Side-chain substitutions in a nanobody against Gp62

Our target is Gp62, with this sequence: MVYRSRMNTPSQLSPFETLCLAVSLCDSQADFARRVGVSPQAASNWIKRDRRAPIEACPFVERAVDDPRVVCETLRPDYQGWVVLRQLMLRGDESLREQKELAG

Our starting nanobody, numbered straight along its chain rather than by an antibody scheme, is: ELQLVESGGGLVQAGGSLTVSCAASGSTSGFLRMGWSRQAPGKERELVAEIMIIGVTDYADTVKGRFTISRDNAKNTLYLQMNSLKPEDTAMYYCAAKKYLARVALYYLYWGQGTQVTVSG

The two are predicted to dock like this:
């Protein structure tokens, strides 16, 4: 007899799940390490030991896989500083645009 | 839509072995992790084992060394090999999978209907 499973509620990604998703979007764990700019051992430690990416690596992971499910906020939802970091990045980007317009 | 159908449950003597299977049907893209949980009468459901999309496995302390989770990607089937079974392993065993639903851009956790494992003796 076949039963259809019912979804309860949408699930939030855990840091480990997000890290595993990030690795799966690359050709291999070694490719993931290369894209992020870390040693293969560091990537292995994140997966096997830490079960999460370190906060300082999250922007590089986000850039490396370029997927809306893998962002700093899902890699490390426990870190409260992402809102501030995003705002600083926006202010920097606006300043670069203004400099280009004035120079141009 | 992901559908999960467990099979392979039954009665087994203490010290024996049993393999339960979970066939996943429907669209299988977007899977993130699969696993087994169990629920004995009067107890809360507990995680037994899980396997991530990249192949990393994890086990409850109570089954570590006795149970092995594996997946056959070609058959889209999840297995739980249970060795050295004890009466305390008696429970309904549920397959679960976490899958991305692109239509709503969210992950959902799916459950099967369960397969009963009874360990006598």
């Amino acid at each position: 007899m076949v039963y259809r499973s019912r979804m309860n509620t949408p699930s939030q990604l855990s840091p480990f799940e997000t890290l595993c998703l990030a690795v799966s979007l690359c050709d291999s764990q070694a490719d993931f390490a290369r894209r992020v700019g870390v040693s293969p051992q560091a990537a292995s430690n994140w997966i096997k030991r830490d079960r999460r990416a370190p906060i300082e690596a999250c922007p590089f992971v986000e850039r490396a896989v370029d997927d809306p499910r893998v962002v700093c906020e899902t890699l490390r939802p426990d870190y409260q500083g992402w809102v501030v970091l995003r705002q600083l990045m926006l202010r920097g980007d606006e300043s670069l645009r203004e400099q280009k317009e004035l120079a141009g | 839509e992901l559908q999960l159908v467990e099979s392979g449950g039954g009665l087994v003597q203490a010290g024996g072995s049993l393999t339960v299977s979970c066939a996943a049907s429907g669209s299988t893209s977007g899977f993130l992790r699969m696993g087994w949980s169990r629920q004995a009468p009067g107890k809360e459901r507990e995680l037994v084992a899980e396997i991530m999309i990249i192949g990393v496995t994890d086990y409850a302390d109570t089954v570590k060394g006795r149970f092995t989770i594996s997946r056959d990607n070609a058959k889209n089937t999840l297995y739980l090999q249970m060795n050295s079974l004890k009466p305390e392993d008696t429970a309904m065993y549920y397959c679960a999978a976490k899958k991305y639903l692109a239509r709503v851009a969210l992950y959902y956790l799916y459950w099967g209907q369960g397969t009963q494992v009874t360990v006598s003796g």

All the structures and binding outcomes here are computed predictions, and none comes from an experiment.

We begin with binder variant p.Leu32Tyr, which behaves as a severely compromised binder in the prediction. In the starting design, our first reference, Leu32 of CDR1 rests against the target's helix at Glu17 and Leu21. With tyrosine, the nanobody cannot be placed reliably, so we can only infer that the ring is too bulky. We keep leucine.

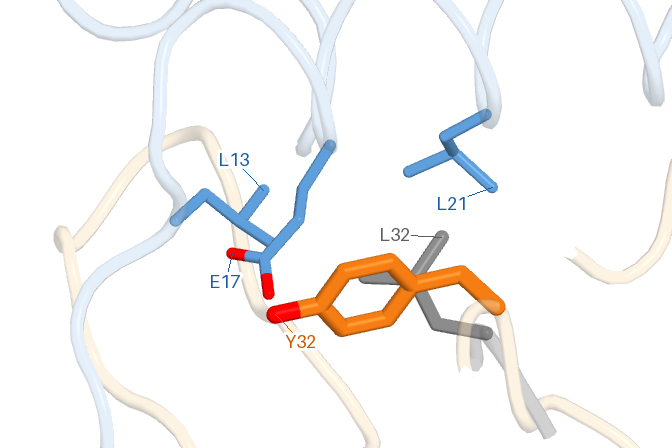
Here p.Leu32Tyr is laid onto the reference pose, with the old side chain gray, the new one orange, and target Leu13, Glu17 and Leu21 blue. In every panel, a dashed line is a polar contact in that particular model; only those that persist from model to model count as bonds in the text.

Next, p.Arg33His + p.Val56Glu sharply reduces predicted binding. In the reference, Arg33 of CDR1 forms a salt bridge with target Glu17, while Val56 of CDR2 grazes target Phe16, Ile47 and Arg51. The variant has no dependable binding position. A new charge beside hydrophobic residues may be costly, but we cannot separate the substitutions, and we keep neither.

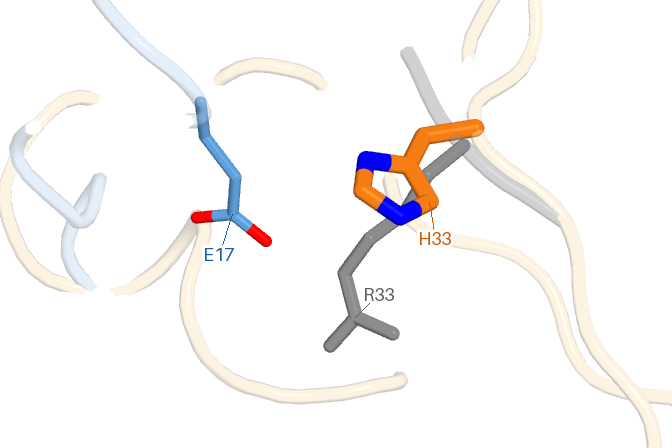
This is p.Arg33His, overlaid on the reference pose beside target Glu17.

Given p.Leu109Phe, modelled binding drops steeply. Leu109, in CDR3, only brushes target Met7 and Ser11, yet with phenylalanine no convincing complex emerges. Such light contacts do not explain so large a loss. The reference stands.

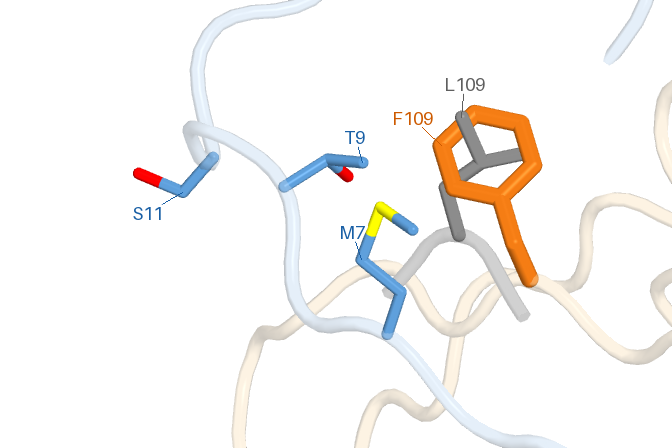
We see p.Leu109Phe with target Met7, Thr9 and Ser11.

On the next prediction, p.Tyr100Val + p.Tyr108Asn would make binding stronger. Both positions are in CDR3. Where Tyr100 leans on target Arg69, valine meets target Leu13 and Leu21. Where Tyr108 lies against target Thr9 and Pro10, asparagine merely skims Pro10. Meanwhile, binder Leu32 gains target Leu13 and Cys20, and binder Leu101 gains target Pro10. A tighter hydrophobic cluster is a plausible reason, though the credit belongs to the pair. This becomes the reference.

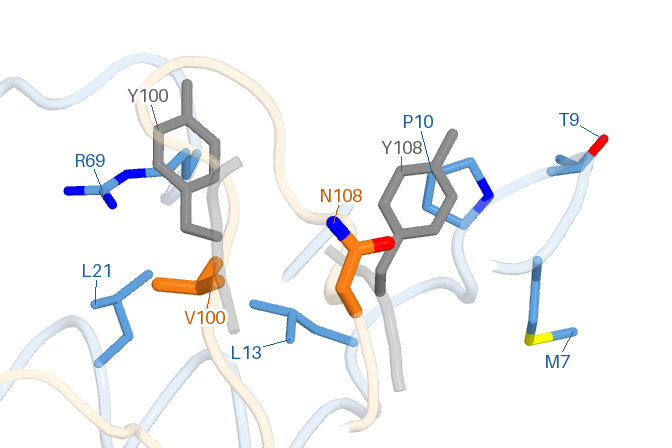
Here p.Tyr100Val + p.Tyr108Asn appears with target Thr9, Pro10, Leu13, Leu21 and Arg69.

Variant p.Val100Tyr + p.Ala105Ser is predicted to be a much poorer binder. The restored tyrosine touches target Leu21 and Arg69 but lacks valine's contact with Leu13. At CDR3 position 105, serine retains alanine's backbone hydrogen bond to target Leu13 and its contacts with Arg69 and Thr74, but stops packing against Leu13. Binder Leu32 also loses target Cys20, and binder Asp58 loses its salt bridge to target Arg51. Poorer burial of Leu13 may contribute. We discard both substitutions.

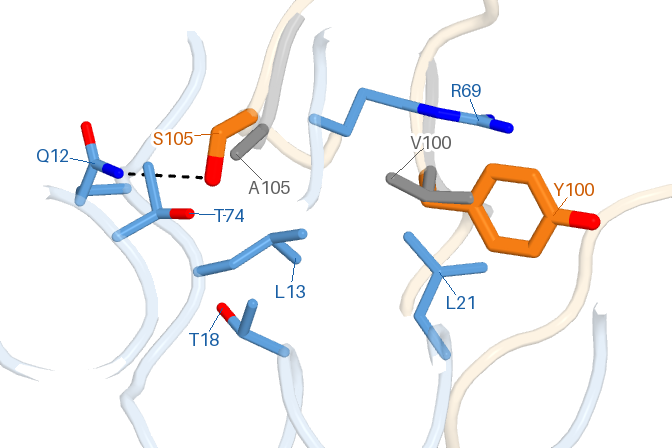
This view shows p.Val100Tyr + p.Ala105Ser among target Leu13, Leu21, Arg69 and Thr74.

In this binder, p.Leu32Val + p.Ile53Phe reduces computed binding. Binder Leu32 spans target Leu13, Glu17, Cys20 and Leu21, whereas the shorter valine reaches only Glu17. In CDR2, Phe53 meets target Ser24 as isoleucine does, and Val56 picks up target Phe16. Lost reach at position 32 seems the likelier cause, although this step does not isolate it. The reference stays.

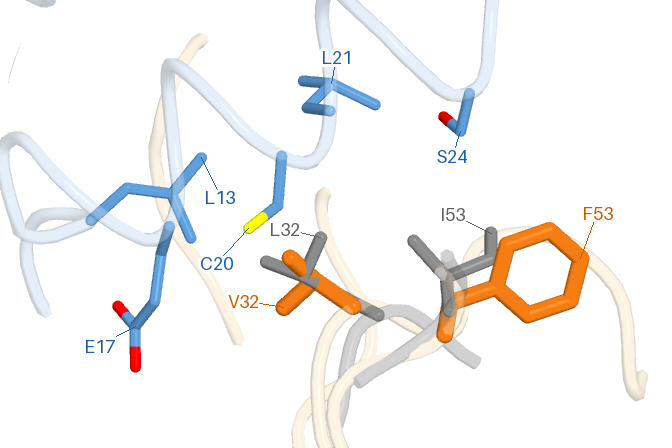
We see p.Leu32Val + p.Ile53Phe with target Leu13, Glu17, Cys20, Leu21 and Ser24.

With p.Leu32His + p.Leu106Phe, predicted binding falls a long way. His32 still contacts target Glu17, Cys20 and Leu21 and adds a hydrogen bond to the Glu17 backbone, but it loses Leu13. In CDR3, Phe106 covers the same target residues as leucine: Pro10, Ser11 and Gln12. Binder Val100 loses target Leu21, and new framework contacts with target Val2 and Arg4 do not compensate. Perhaps a polar ring disturbs the hydrophobic cluster more than a hydrogen bond can repay. We carry neither forward.

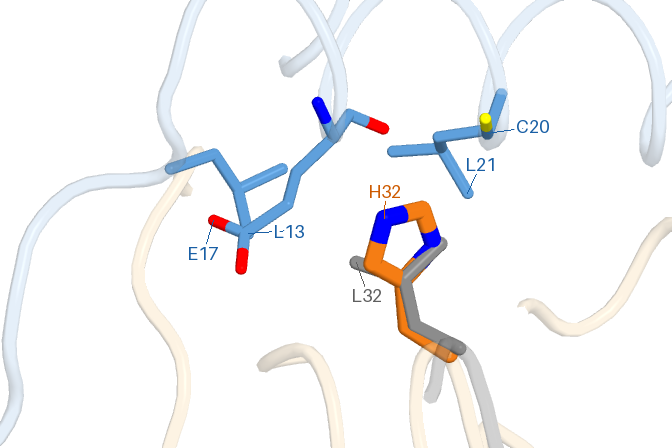
Here is p.Leu32His beside target Leu13, Glu17, Cys20 and Leu21.

As modelled, p.Leu32Ile + p.Leu109His would leave binding about the same. Ile32 keeps target Glu17, Cys20 and Leu21 while giving up Leu13, so that contact alone seems dispensable when the side chain stays aliphatic and leucine-sized. Binder position 109 has no lasting target contact before or after, and the backbone of binder Ala105 gains a hydrogen bond to target Gln12. We hold on to the reference.

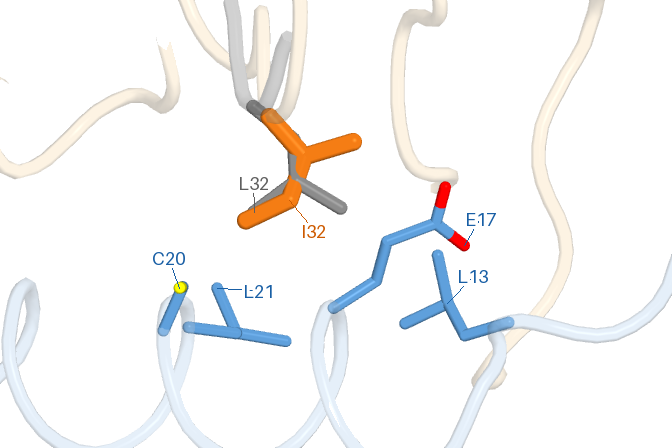
This is p.Leu32Ile with target Leu13, Glu17, Cys20 and Leu21.

Variant p.Phe31Ile + p.Asn108Leu behaves as an improved binder in the computation. Neither residue at CDR1 position 31 engages the target consistently. At position 108, asparagine's glancing contact with target Pro10 gives way to leucine lying along Asn8, Thr9 and Pro10, while binder Leu101 lets go of Pro10. A nonpolar side chain probably suits the proline ring better, though an indirect effect from position 31 remains possible. Both substitutions enter the reference.

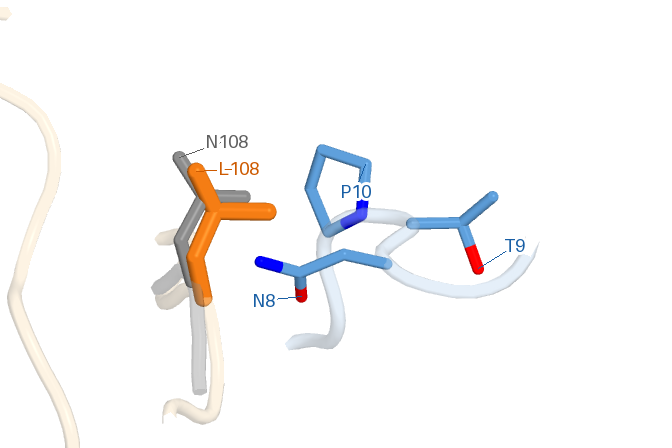
We see p.Asn108Leu alongside target Asn8, Thr9 and Pro10.

Now p.Arg33Ala boosts predicted binding. Arginine lies against target Glu17 and forms a salt bridge with it, while alanine makes no stable contact. Binder Val56 gains target Phe16, but binder Ile53 loses its packing against target Ser24, and binder Glu50 ends up near the similarly charged Glu17. These contacts do not readily explain the gain. Possibly the arginine crowds the interface, and binder Lys98 already supplies a partner for Glu17. We adopt this as the reference.

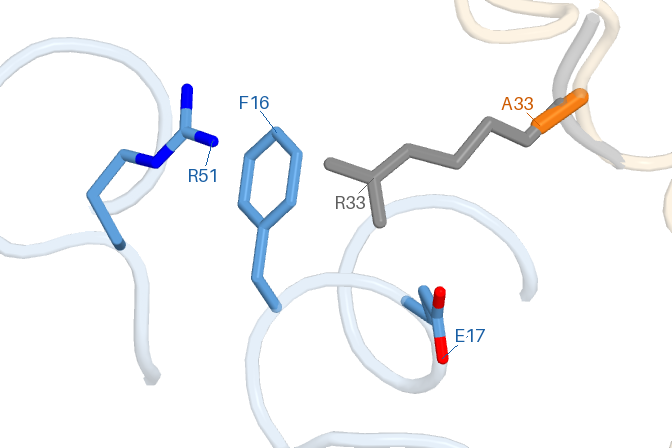
Here p.Arg33Ala is shown with target Phe16, Glu17 and Arg51.

Given p.Leu32Lys + p.Tyr107Ala, expected binding plunges. In the reference, Leu32 sits against target Glu17, Cys20 and Leu21, while Tyr107 of CDR3 covers target Ser11, Gln12 and Leu13 and shares a backbone hydrogen bond with Ser11. The variant's placement is too uncertain to read contacts from. Either a charge in the hydrophobic cluster or the missing ring could be responsible, and we keep neither substitution.

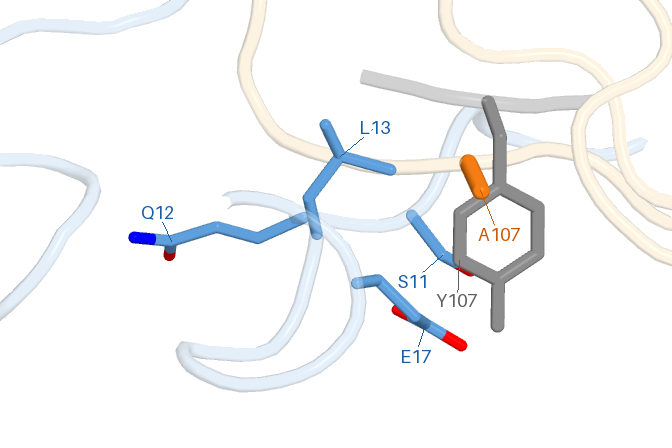
This is p.Tyr107Ala, superimposed on the reference pose with target Ser11, Gln12, Leu13 and Glu17.

By prediction, p.Ile54Asn + p.Arg103Gly would make binding weaker. Ile54 of CDR2 nestles among target Cys20, Val23, Ser24 and Ile47, and asparagine retains only Cys20. In CDR3, Arg103 rests on target Pro68, whereas glycine scarcely reaches Pro68 and Arg69. Binder Ala102 loses its backbone hydrogen bond to target Arg69, although binder Ile53 regains target Ser24. Lost hydrophobic contact and a looser loop are both reasonable explanations. The reference is unchanged.

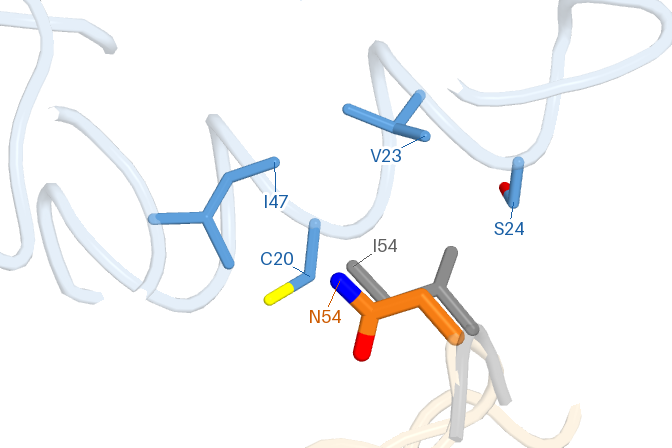
We see p.Ile54Asn with target Cys20, Val23, Ser24 and Ile47.

Variant p.Leu32Ile + p.Leu106Met is modelled as roughly equivalent to the reference. Ile32 holds target Leu21 but loses Glu17 and Cys20, and Met106 preserves leucine's contacts with target Pro10, Ser11 and Gln12. Elsewhere, CDR3 adds packing against target Thr9 and Pro10 and a hydrogen bond to Gln12. Gains and losses may simply cancel, and we stay with the reference.

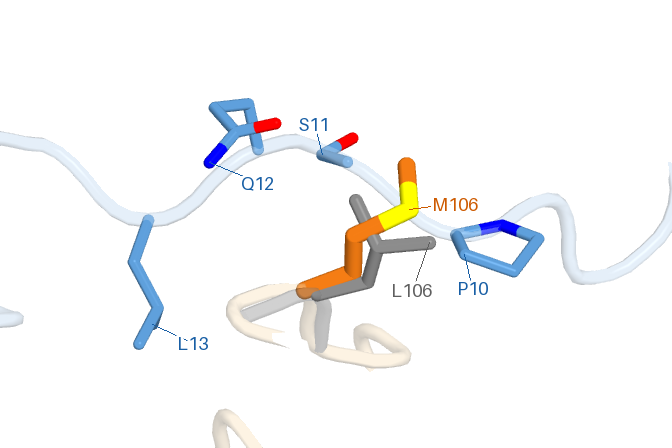
Here p.Leu106Met appears beside target Pro10, Ser11, Gln12 and Leu13.

In this binder, p.Leu108Ile does not appreciably alter predicted binding. Leucine, in the current reference, rests on target Pro10, and isoleucine keeps that contact while adding Asn8. Either aliphatic shape apparently serves here, so leucine remains.

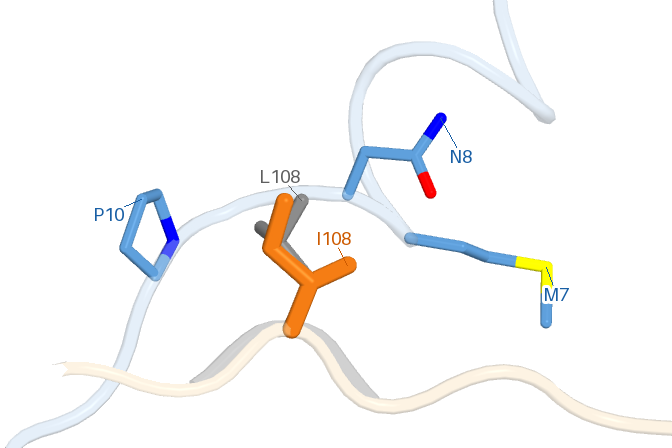
This view shows p.Leu108Ile with target Met7, Asn8 and Pro10.

Computed binding stays about level with p.Ile53Leu + p.Leu101Ile. Both residues at binder position 53 only graze target Ser24. Ile101 keeps the backbone hydrogen bond to target Arg69, which needs no side-chain atom from the binder, and adds contact with target Pro10. Binder Val56 gains target Ile47, while binder Val100 and Ala105 stop packing against target Leu13. It looks like an even trade, and we keep the reference.

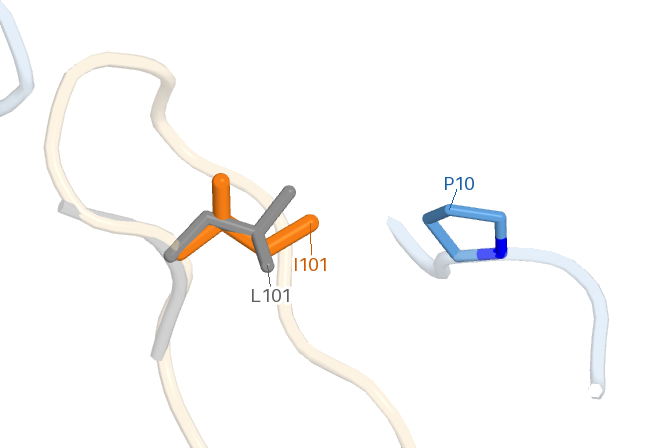
Here is p.Leu101Ile next to target Pro10.

On this prediction, p.Lys98Arg + p.Leu106Tyr would make binding essentially no different. In CDR3, arginine preserves lysine's salt bridge to target Glu17, and tyrosine, like leucine, covers target Pro10, Ser11 and Gln12. Binder Leu101 gains target Pro10, binder Tyr107 gains Glu17, and binder Glu50 no longer sits close to that acid, all without a clear benefit. Each new side chain seems to do its predecessor's job. Neither is carried forward.

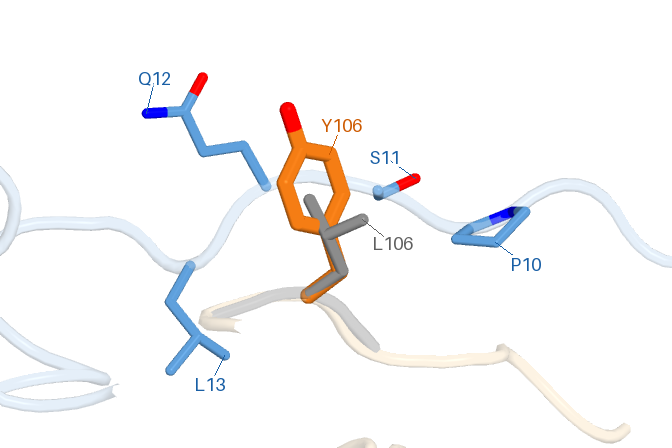
We see p.Leu106Tyr with target Pro10, Ser11, Gln12 and Leu13.

Variant p.Asp58Tyr + p.Ala105Tyr behaves as a compromised binder in the model. In CDR2, replacing Asp58 removes the salt bridge to target Arg51, and the tyrosine finds no steady partner. Tyr105 keeps the backbone bond to target Leu13 and the contacts with Arg69 and Thr74, but leans on Gln12 instead of Leu13. The lost charge pair, the added bulk or both may be to blame. The reference holds.

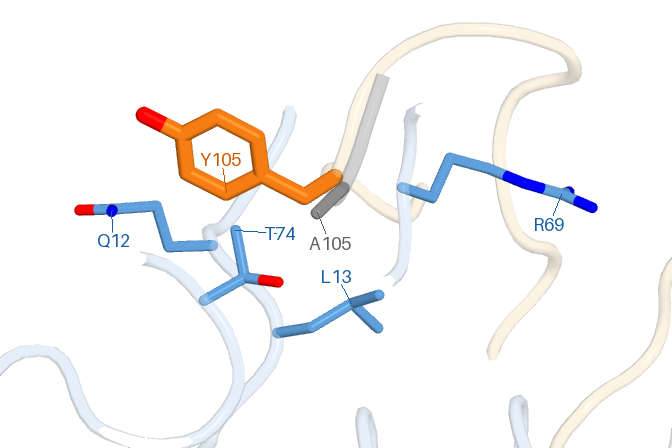
This is p.Ala105Tyr among target Gln12, Leu13, Arg69 and Thr74.

The substitution p.Tyr110Trp leaves predicted binding much as it is. Tyr110 of CDR3 makes no persistent contact, and tryptophan only just reaches target Asn8. The position appears peripheral, and we retain tyrosine.

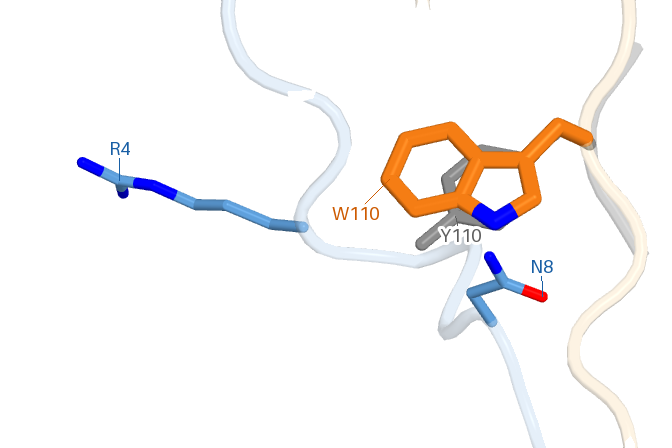
Here p.Tyr110Trp is drawn with target Arg4 and Asn8.

The best design of the series therefore carries p.Phe31Ile + p.Arg33Ala + p.Tyr100Val + p.Tyr108Leu. It ranks far above the start in predicted binding, and its interface is modelled with confidence.

Its sequence is: ELQLVESGGGLVQAGGSLTVSCAASGSTSGILAMGWSRQAPGKERELVAEIMIIGVTDYADTVKGRFTISRDNAKNTLYLQMNSLKPEDTAMYYCAAKKVLARVALYLLYWGQGTQVTVSG

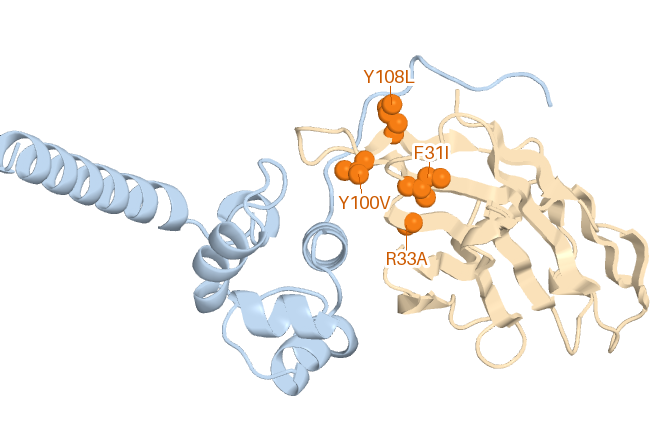
This is the whole final complex, with the target pale blue, the binder pale orange, and the side chains that differ from the start as orange spheres.

So what does Gp62 want from a binder? On its helical surface, the predictions favor medium-sized hydrophobic side chains. Binder Leu32, Met52, Ile54 and Val56 together cover target Phe16, Glu17, Cys20, Leu21, Val23, Ser24 and Ile47, and binder Val100 meets nearby target Leu13. Position 32 does best with leucine or isoleucine. Tyrosine there is strongly disfavored, and valine, histidine and lysine each appear in losing pairs.

Along the target's loops, the favored designs use the CDR3 backbone: binder Ala105 and Tyr107 hydrogen bond to target Leu13 and Ser11, and binder Leu101 and Ala102 to target Arg69. The predictions favor keeping alanine at 105 and tyrosine at 107, with leucine or isoleucine at 108 against target Pro10. Position 106 appears more permissive, accepting methionine or tyrosine in the pairs tried.

As for charge, the predictions favor lysine or arginine at binder position 98 opposite target Glu17, aspartate at 58 opposite target Arg51, and alanine over arginine at 33, even at the price of a salt bridge. They argue against phenylalanine at 109 and, less directly because the substitutions come in pairs, against polar residues at 54 and 56, tyrosine at 100 and glycine at 103.